The antibody Fv described here covered a mixed surface of helix, strand and C-terminal tail on a DUF3567 domain-containing protein from unclassified Betaproteobacteria. Its heavy chain lay against the helices, and its light chain spanned the strands and tail. All structures and effects below came from a structural model and, however plausible, remain untested predictions.

Target sequence: MNVVFNSPYYQVLEYPEFNAFELVNHTRSTGALIQGEMASVLRANLQNLFAVDPTGEDVDEMIGGYEALMNLPVRYH

Starting design: VH: EVKLQESGPSLVKPSQTLSLTCSVTGDSISSNLGSWIRQFPGNRLEYMGFVLPGGLTYYNPSLKSRISITRDTSKNQYYLDLNSVTTEDTAVYYCANNNLDYWGQGTTVTVSS VL: DIELTQSPATLSVTPGNSVSISCRASQSLGFPNREITLFWYQQKSHESPRLLIKYNTELESGIPSRFSGSGSGTDFTLSINSVETEDLAVYFCQQSLITLATFGGGTKLEIK

Here is the predicted structure of the unmutated complex.
Amino acid sequence: MNVVFNSPYYQVLEYPEFNAFELVNHTRSTGALIQGEMASVLRANLQNLFAVDPTGEDVDEMIGGYEALMNLPVRYH
Amino acid sequence: EVKLQESGPSLVKPSQTLSLTCSVTGDSISSNLGSWIRQFPGNRLEYMGFVLPGGLTYYNPSLKSRISITRDTSKNQYYLDLNSVTTEDTAVYYCANNNLDYWGQGTTVTVSS
Amino acid sequence: DIELTQSPATLSVTPGNSVSISCRASQSLGFPNREITLFWYQQKSHESPRLLIKYNTELESGIPSRFSGSGSGTDFTLSINSVETEDLAVYFCQQSLITLATFGGGTKLEIK
Repeated sequence: MNVVFNSPYYQVLEYPEFNAFELVNHTRSTGALIQGEMASVLRANLQNLFAVDPTGEDVDEMIGGYEALMNLPVRYH
Repeated sequence: EVKLQESGPSLVKPSQTLSLTCSVTGDSISSNLGSWIRQFPGNRLEYMGFVLPGGLTYYNPSLKSRISITRDTSKNQYYLDLNSVTTEDTAVYYCANNNLDYWGQGTTVTVSS
Repeated sequence: DIELTQSPATLSVTPGNSVSISCRASQSLGFPNREITLFWYQQKSHESPRLLIKYNTELESGIPSRFSGSGSGTDFTLSINSVETEDLAVYFCQQSLITLATFGGGTKLEIK
């Protein structure tokens, strides 16, 4: 499990073993698990974005496009 | 109160394209995910796919080469196109929201010559 | 992809008795620090599915307390205590741990 990005608004976790990402909406305390073809698309988009040294706001804007998927409550310990 | 309503033809011939519309009232689709689900004779449910606000889609791999899900925010509608249909595509077609807690009433589509 | 296997396919019950419906997943639905993404639906004749239970155990608003969900890992159960005649329906489990939601094959509850 790798933390790819973390801001006050979103967190992106990568699970290389499962070819998966986890997207977390900190504001709503919800998330989504992304696998398969959508994970491949997300990976390519992240790679393109980080290739140009983005601001945190640039990354938040891109992850925000997936917000409608982030409906799964996150459990805190 | 959010309400979803499917519309489209009830009979489609084999090899043609099935096209359905989902009209949403009581909320804007601008920030929501829209889903399509179908129910075959015998009750089996199959999740077909979804479309995100930015137009990004995810499709059931079994349908990937034949399915297209789109949206029009100005009309507050989602659309389903399923190409090259066969009699095995005969089903009740539902649209639903991202939590699957609001479903349309369903529209029956028969594929028959 | 996650297969869900429901059993039994058909269940007959006398009103007032209790029943259990099983849903087995092809892989664990547990993910660290996450709610279990298993849901139960009721579908009456000529109606669309109605959400009963969300996140395995949370009763949807307006659903009678005689319905409950339990289980963990790969094995989940919908319980209906003191079945009533209006409970005649087909019941489905559904998972959304992964992006593609899948449904169980359904369990038809008949009232004697």

Binder residues are marked heavy or light and numbered sequentially along each chain, not by an antibody scheme. Unmarked residues belong to the target.

Trial 1 combined heavy Ser31→Ala and heavy Phe50→Tyr. The serine had grazed Ala68, while the phenylalanine had rested against Met38 and Leu69. The variant was expected to bind more weakly than the starting design. It could not be placed reliably on the target, so the contacts offered no explanation and neither mutation could be singled out.

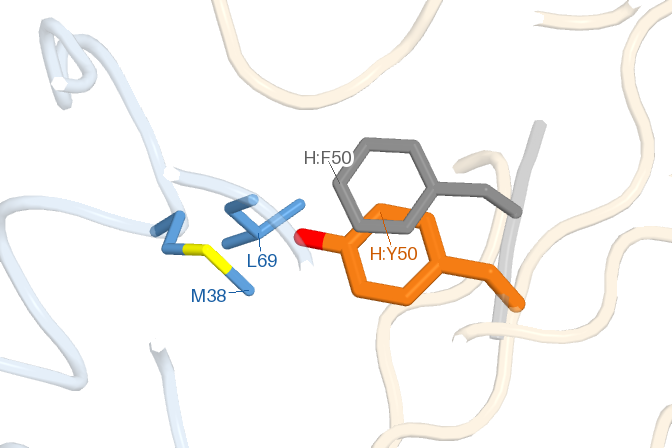
Heavy Phe50→Tyr near Met38 and Leu69, with the old side chain gray, the new one orange and the target's residues blue. Only one of the repeated predictions is pictured each time, with dashes for its possible hydrogen bonds; the text follows the consensus of the predictions, so the two can differ.

Trial 2 made light Asn33→Gly in CDR-L1, where the asparagine had hydrogen-bonded to His77 and, backbone to backbone, to Arg75. The mutation was expected to leave the complex about as strong, and was not kept. Glycine only brushed Arg75 and Tyr76, and light Arg34 lost contact with Leu72. The asparagine's bonds apparently added little.

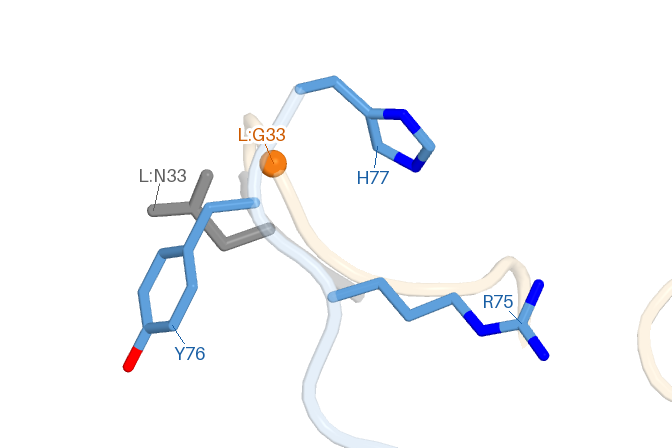
Light Asn33→Gly beside Arg75, Tyr76 and His77.

Trial 3 introduced light Thr37→Arg at a position that had touched Leu72. Incorporating it hardly altered predicted affinity, and the starting design stayed. Arginine reached Leu33 as well as Leu72, and light Pro32 met Phe18, but neighbouring residues lost contacts with Leu72, Pro73 and Arg75. The gains and losses may have cancelled.

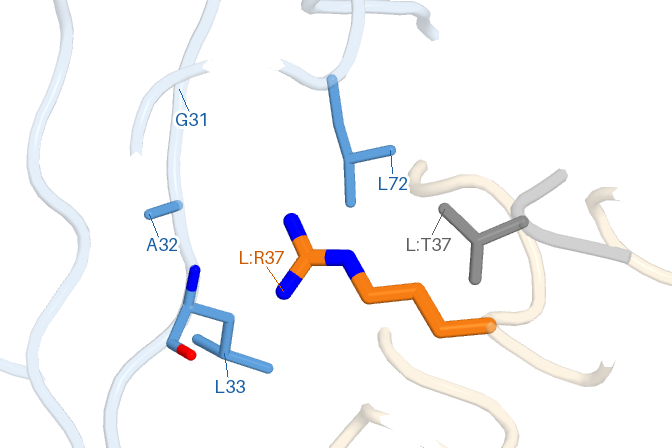
Light Thr37→Arg with Gly31, Ala32, Leu33 and Leu72.

Trial 4 tested heavy Tyr58→Val in CDR-H2, where the ring had lain against Met38. Relative to the starting design, the variant was predicted to bind worse. No dependable pose emerged. Valine, which branches close to the backbone, may have fitted poorly here, but no contacts were available to show it.

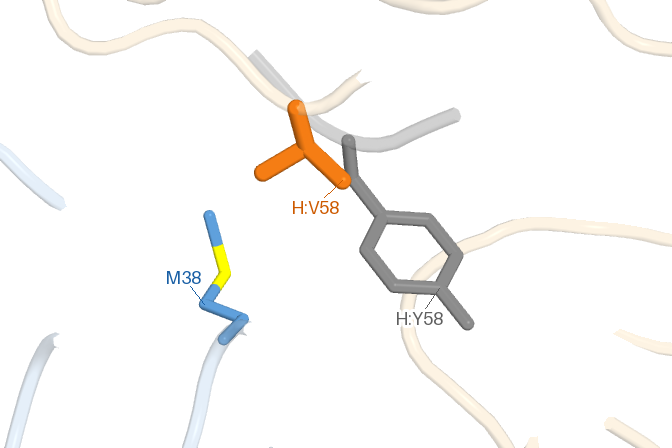
Heavy Tyr58→Val near Met38.

Trial 5 paired heavy Ser31→Arg with light Arg34→Phe. The serine had barely reached Ala68, and the arginine had touched Leu72 and formed a salt bridge with Glu22. Following these mutations, the modelled complex was more stable, and this became the best design so far. Heavy Arg31 made a salt bridge with Glu67. Light Phe34 settled against Glu22, Gly31, Ala32 and Leu72, with a backbone hydrogen bond to Arg75. Light Asn33 picked up a hydrogen bond to Glu22, though the light chain lost contacts with Asn71 and Pro73. The new charge pair, the ring's broader packing or both could have been responsible.

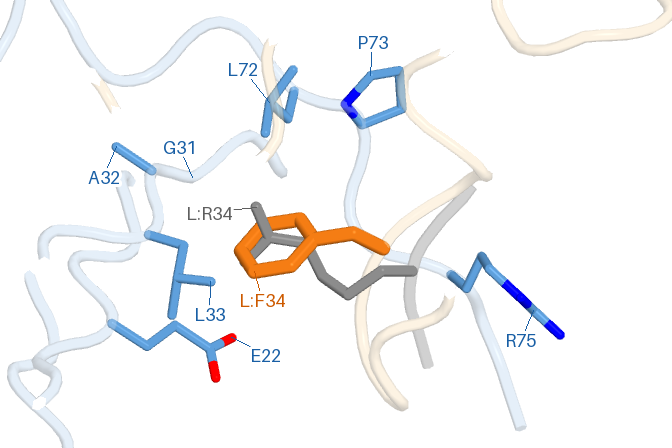
Light Arg34→Phe among Glu22, Gly31, Ala32, Leu72 and Arg75.

Trial 6 brought together heavy Leu52→Val and light Asn33→Glu. The leucine had leaned on Tyr66 and Leu69, and the asparagine had hydrogen-bonded to Tyr15, Glu22 and the Arg75 backbone. This variant was expected to bind far more weakly than the best design so far. It had no credible pose. A carboxylate near Glu22 may have been repelled, and the shorter valine may have fallen short of the helix, but the effects could not be separated.

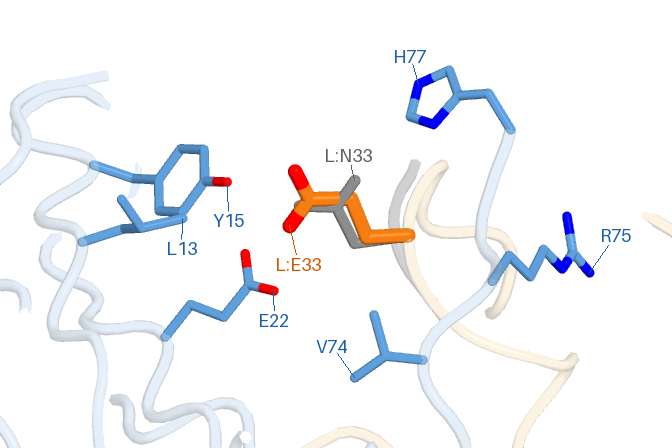
Light Asn33→Glu near Tyr15, Glu22 and Arg75.

Trial 7 made heavy Leu33→Phe, heavy Phe50→Ile, light Asn33→Tyr and light Tyr55→Val. Both heavy residues had touched Leu69, with heavy Phe50 also on Met38. Light Asn33 had bonded to Tyr15, Glu22 and Arg75, and light Tyr55 had rested on Pro73. The set was expected to weaken the complex greatly. Again no pose could be trusted, and reshaping contacts on both chains at once may have spoiled the fit.

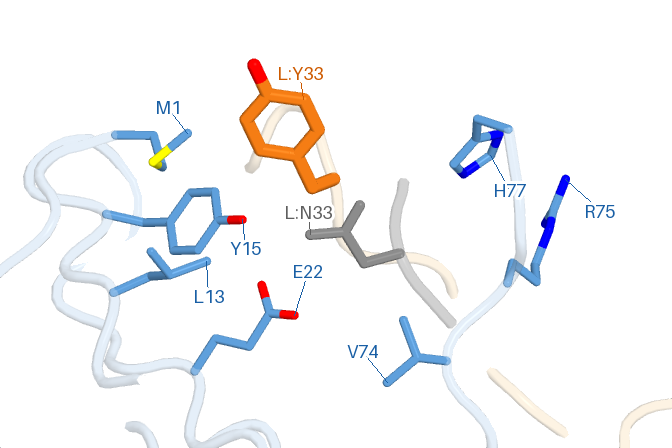
Light Asn33→Tyr, laid onto the earlier design's pose, near Tyr15, Glu22, Arg75 and His77.

Trial 8 took heavy Phe50→Tyr alone, at the position against Met38 and Leu69. Incorporating it reduced predicted affinity. Tyrosine kept both contacts and light Thr99 gained one with Ile34, but the heavy Arg31 salt bridge and the hydrogen bond from heavy Asn98 to the Ala68 backbone disappeared. The hydroxyl probably suited this nonpolar patch poorly and shifted the heavy chain, which could also help explain trial 1.

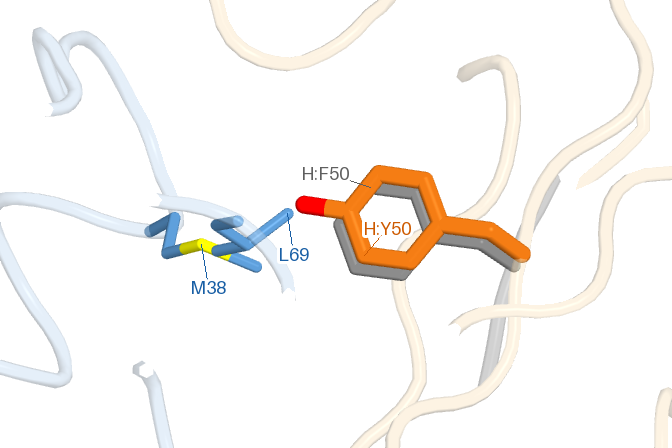
Heavy Phe50→Tyr against Met38 and Leu69.

Trial 9 made heavy Leu33→His in CDR-H1, replacing a side chain that had packed against Leu69. Relative to the best design so far, it was predicted to bind worse. Histidine only skimmed Ala68, Leu69 and Asn71, suggesting that a flat, polar ring could not replace the snug contact between two leucines.

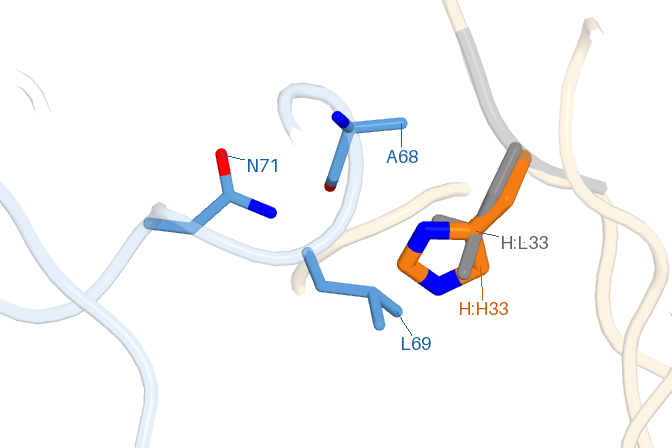
Heavy Leu33→His beside Ala68, Leu69 and Asn71.

Trial 10 introduced heavy Pro53→Trp, where the proline had sat on Ala68. Following this mutation, the modelled complex was less stable. Tryptophan lay over Gly64 and Gly65, while heavy Leu52 lost Tyr66, heavy Asn98 lost its bond to Ala68, and light Ile98 lost Gln35. The bulky ring may have nudged the antibody off its seat, or the loop may have needed proline's rigidity.

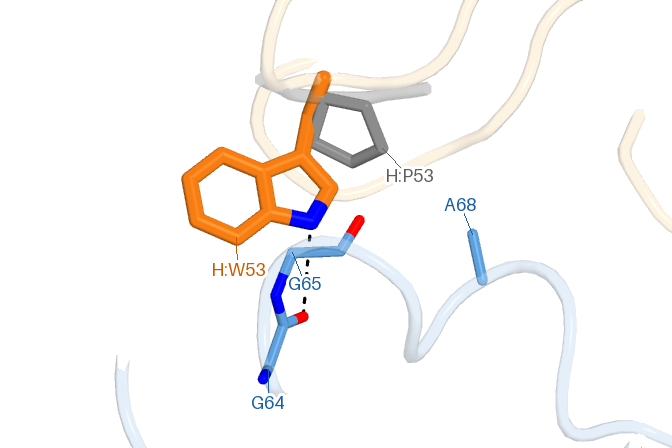
Heavy Pro53→Trp with Gly64, Gly65 and Ala68.

Trial 11 combined light Pro32→Gly and light Thr99→Asn. The proline's backbone had hydrogen-bonded to His77, and the threonine had touched Met38 and bonded to the Leu33 backbone. The variant was expected to bind about as tightly as the best design so far, and was not carried forward. Glycine made only glancing contacts, while asparagine bonded to the backbones of Leu33 and Gln35. Light Glu35 gained a backbone bond with Pro73, and light Ile98 reached Leu33. The exchange seemed roughly even.

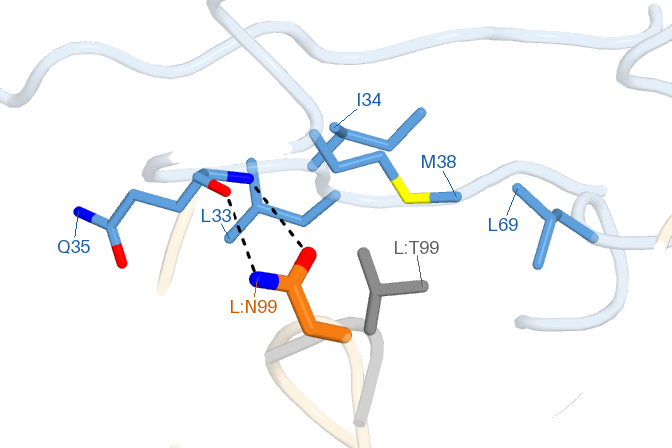
Light Thr99→Asn with Leu33, Ile34, Gln35 and Met38.

Trial 12 made heavy Asn32→Gly, light Phe31→Leu, light Phe34→Arg and light Ile98→Gly. Heavy Asn32 had grazed Ala68, and light Ile98 had touched Gln35. Light Phe31 had covered Tyr15, Phe18 and Leu33, and light Phe34 had covered Glu22, Gly31, Ala32 and Leu72. Together the mutations were expected to weaken the complex. Light Arg34 regained its Glu22 salt bridge and two hydrogen bonds formed to Asn71, but the leucine and both glycines scarcely met the target. Lost packing probably outweighed the polar gains, though no single mutation could be blamed.

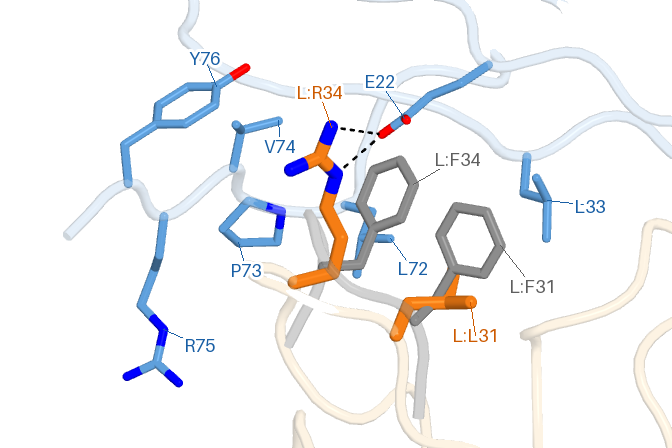
Light Phe34→Arg and light Phe31→Leu with Glu22, Leu33, Leu72 and Val74.

Trial 13 combined heavy Asn99→Asp, light Asn33→Lys, light Glu35→His and light Ser96→Lys. In that order, the old residues had touched Asn71, bonded to Tyr15, Glu22 and Arg75, rested on Arg75, and brushed Leu72. Incorporating the set left predicted affinity about level, and it was dropped. Light Lys33 formed a salt bridge with Glu22, heavy Asp99 hydrogen-bonded to Asn71, and light His35 added Pro73. Light Lys96 stayed marginal and light Ile98 lost Gln35. Any benefit may have been offset within the group.

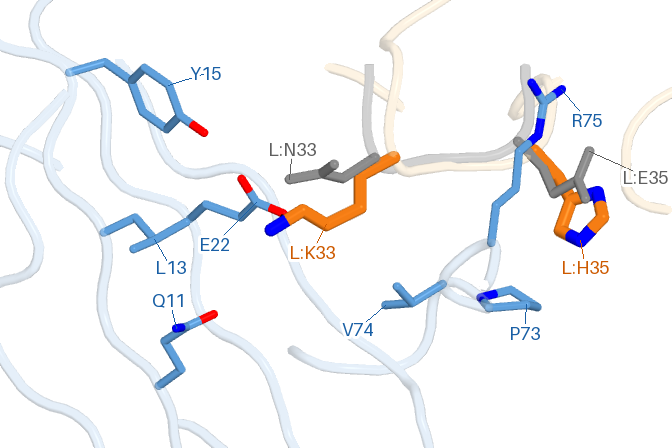
Light Asn33→Lys and light Glu35→His with Glu22, Pro73, Val74 and Arg75.

Trial 14 tested light Asn33→Arg alone, replacing the residue bonded to Tyr15, Glu22 and Arg75. Relative to the best design so far, it was predicted to bind better, and it took over that role. Arginine kept the Arg75 backbone bond, formed a salt bridge with Glu22, lay against Val74 and hydrogen-bonded to Gln11. Its charge likely suited the acidic neighbour, and its long, forked side chain reached a partner that lysine had not.

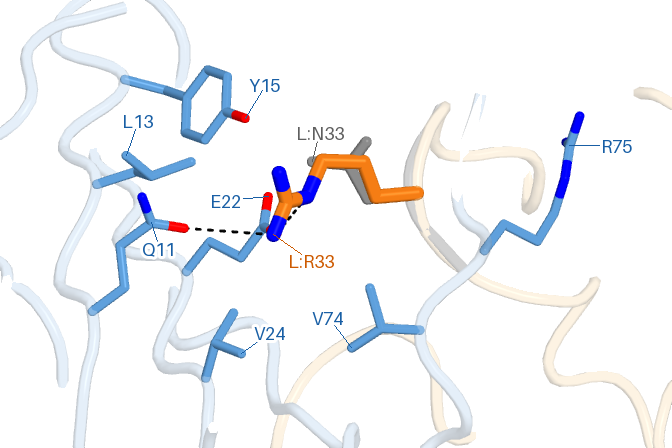
Light Asn33→Arg with Gln11, Glu22, Val74 and Arg75.

Trial 15 made light Phe34→Tyr, whose ring had by then been touching Glu22, Gly31, Ala32, Leu33 and Leu72. Following the mutation, the modelled complex was more stable, and it was kept. Tyrosine hydrogen-bonded to Glu22 and packed against Glu22, Gly31, Leu72, Pro73 and Val74, while light Arg33 gave up its packing on Glu22. Unlike at heavy position 50, the hydroxyl had a carboxylate to bond with, which probably explained the gain.

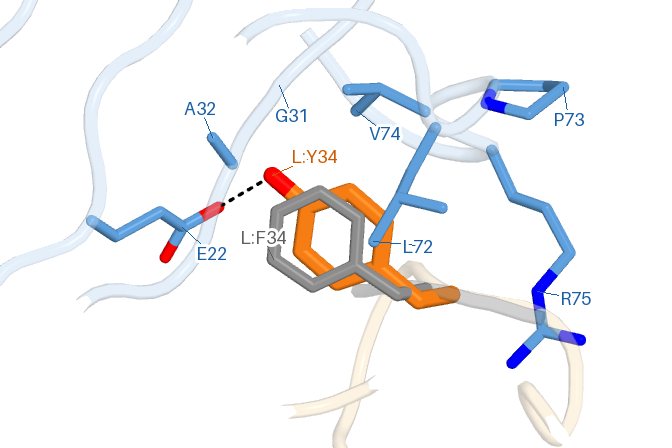
Light Phe34→Tyr among Glu22, Gly31, Leu72, Pro73 and Val74.

Trial 16 combined heavy Leu56→Ile, heavy Tyr58→Asn, light Thr37→Ala and light Thr99→Asp. The first three positions had touched Tyr66, Met38 and Leu72 respectively, and the last had grazed Leu33, Ile34 and Met38. The variant was expected to bind more tightly than the best design so far, and replaced it. The first three kept their partners, so heavy position 58 evidently did not need a ring, and light Asp99 only brushed Gln35. Light Glu35 and light Tyr55 gained backbone bonds to Pro73 and Asn71, though packing contacts slipped at heavy Pro53, light Arg33 and light Tyr34. The tail may have seated better, but no one mutation could be credited.

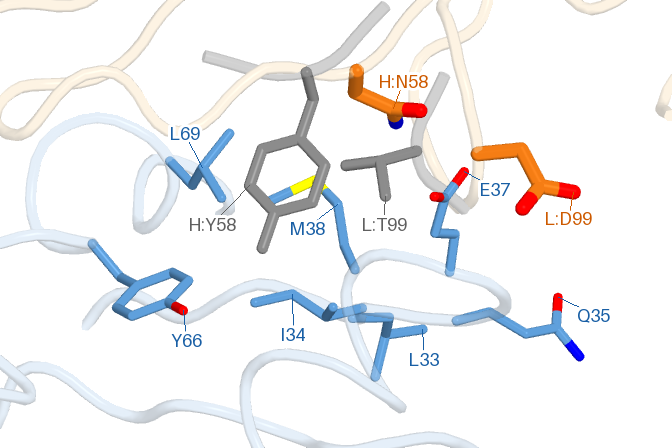
Heavy Tyr58→Asn and light Thr99→Asp with Leu33, Ile34, Gln35 and Met38.

That variant was the best overall, carrying the mutations from trials 5, 14, 15 and 16. It had a confidently modelled interface and was predicted to bind far better than the starting design.

Final design: VH: EVKLQESGPSLVKPSQTLSLTCSVTGDSISRNLGSWIRQFPGNRLEYMGFVLPGGITNYNPSLKSRISITRDTSKNQYYLDLNSVTTEDTAVYYCANNNLDYWGQGTTVTVSS VL: DIELTQSPATLSVTPGNSVSISCRASQSLGFPRYEIALFWYQQKSHESPRLLIKYNTELESGIPSRFSGSGSGTDFTLSINSVETEDLAVYFCQQSLIDLATFGGGTKLEIK

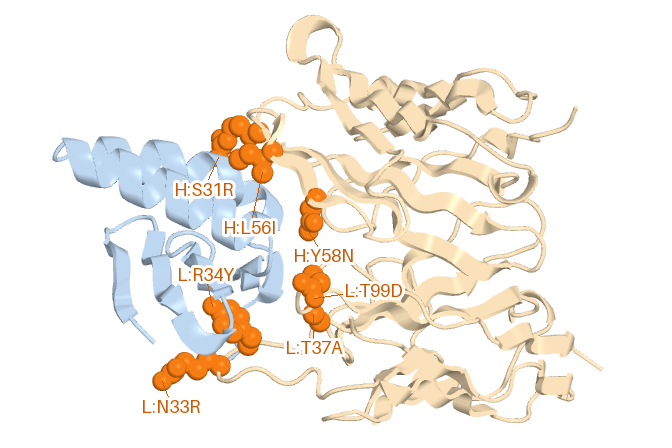
The whole final complex, with the target pale blue, the binder pale orange and side chains that differ from the start as orange spheres.

On the helical side of this target, the predictions favored nonpolar cover over Met38, Tyr66 and Leu69, supplied by heavy Leu33, Phe50, Leu52 and Ile56. Heavy Arg31 and heavy Lys64 paired with the flanking Glu67 and Glu37, while heavy Asn98 and Asn99 hydrogen-bonded to Ala68 and Asn71.

On the strands and tail, they favored arginine at light position 33, although only its Arg75 backbone bond stood out in the final model. Light position 34 did best with tyrosine, which could both pack and bond to Glu22. Light Glu35 and Tyr55 held the tail's backbone, and the nonpolar light Phe31, Leu97 and Ile98 covered the target's Leu33.

The predictions argued against polar rings at heavy positions 33 and 50, tryptophan at heavy 53 and valine at heavy 58. Less certainly, since these came in groups, they disfavored an acidic side chain near Glu22 and trimming the light chain's large nonpolar residues.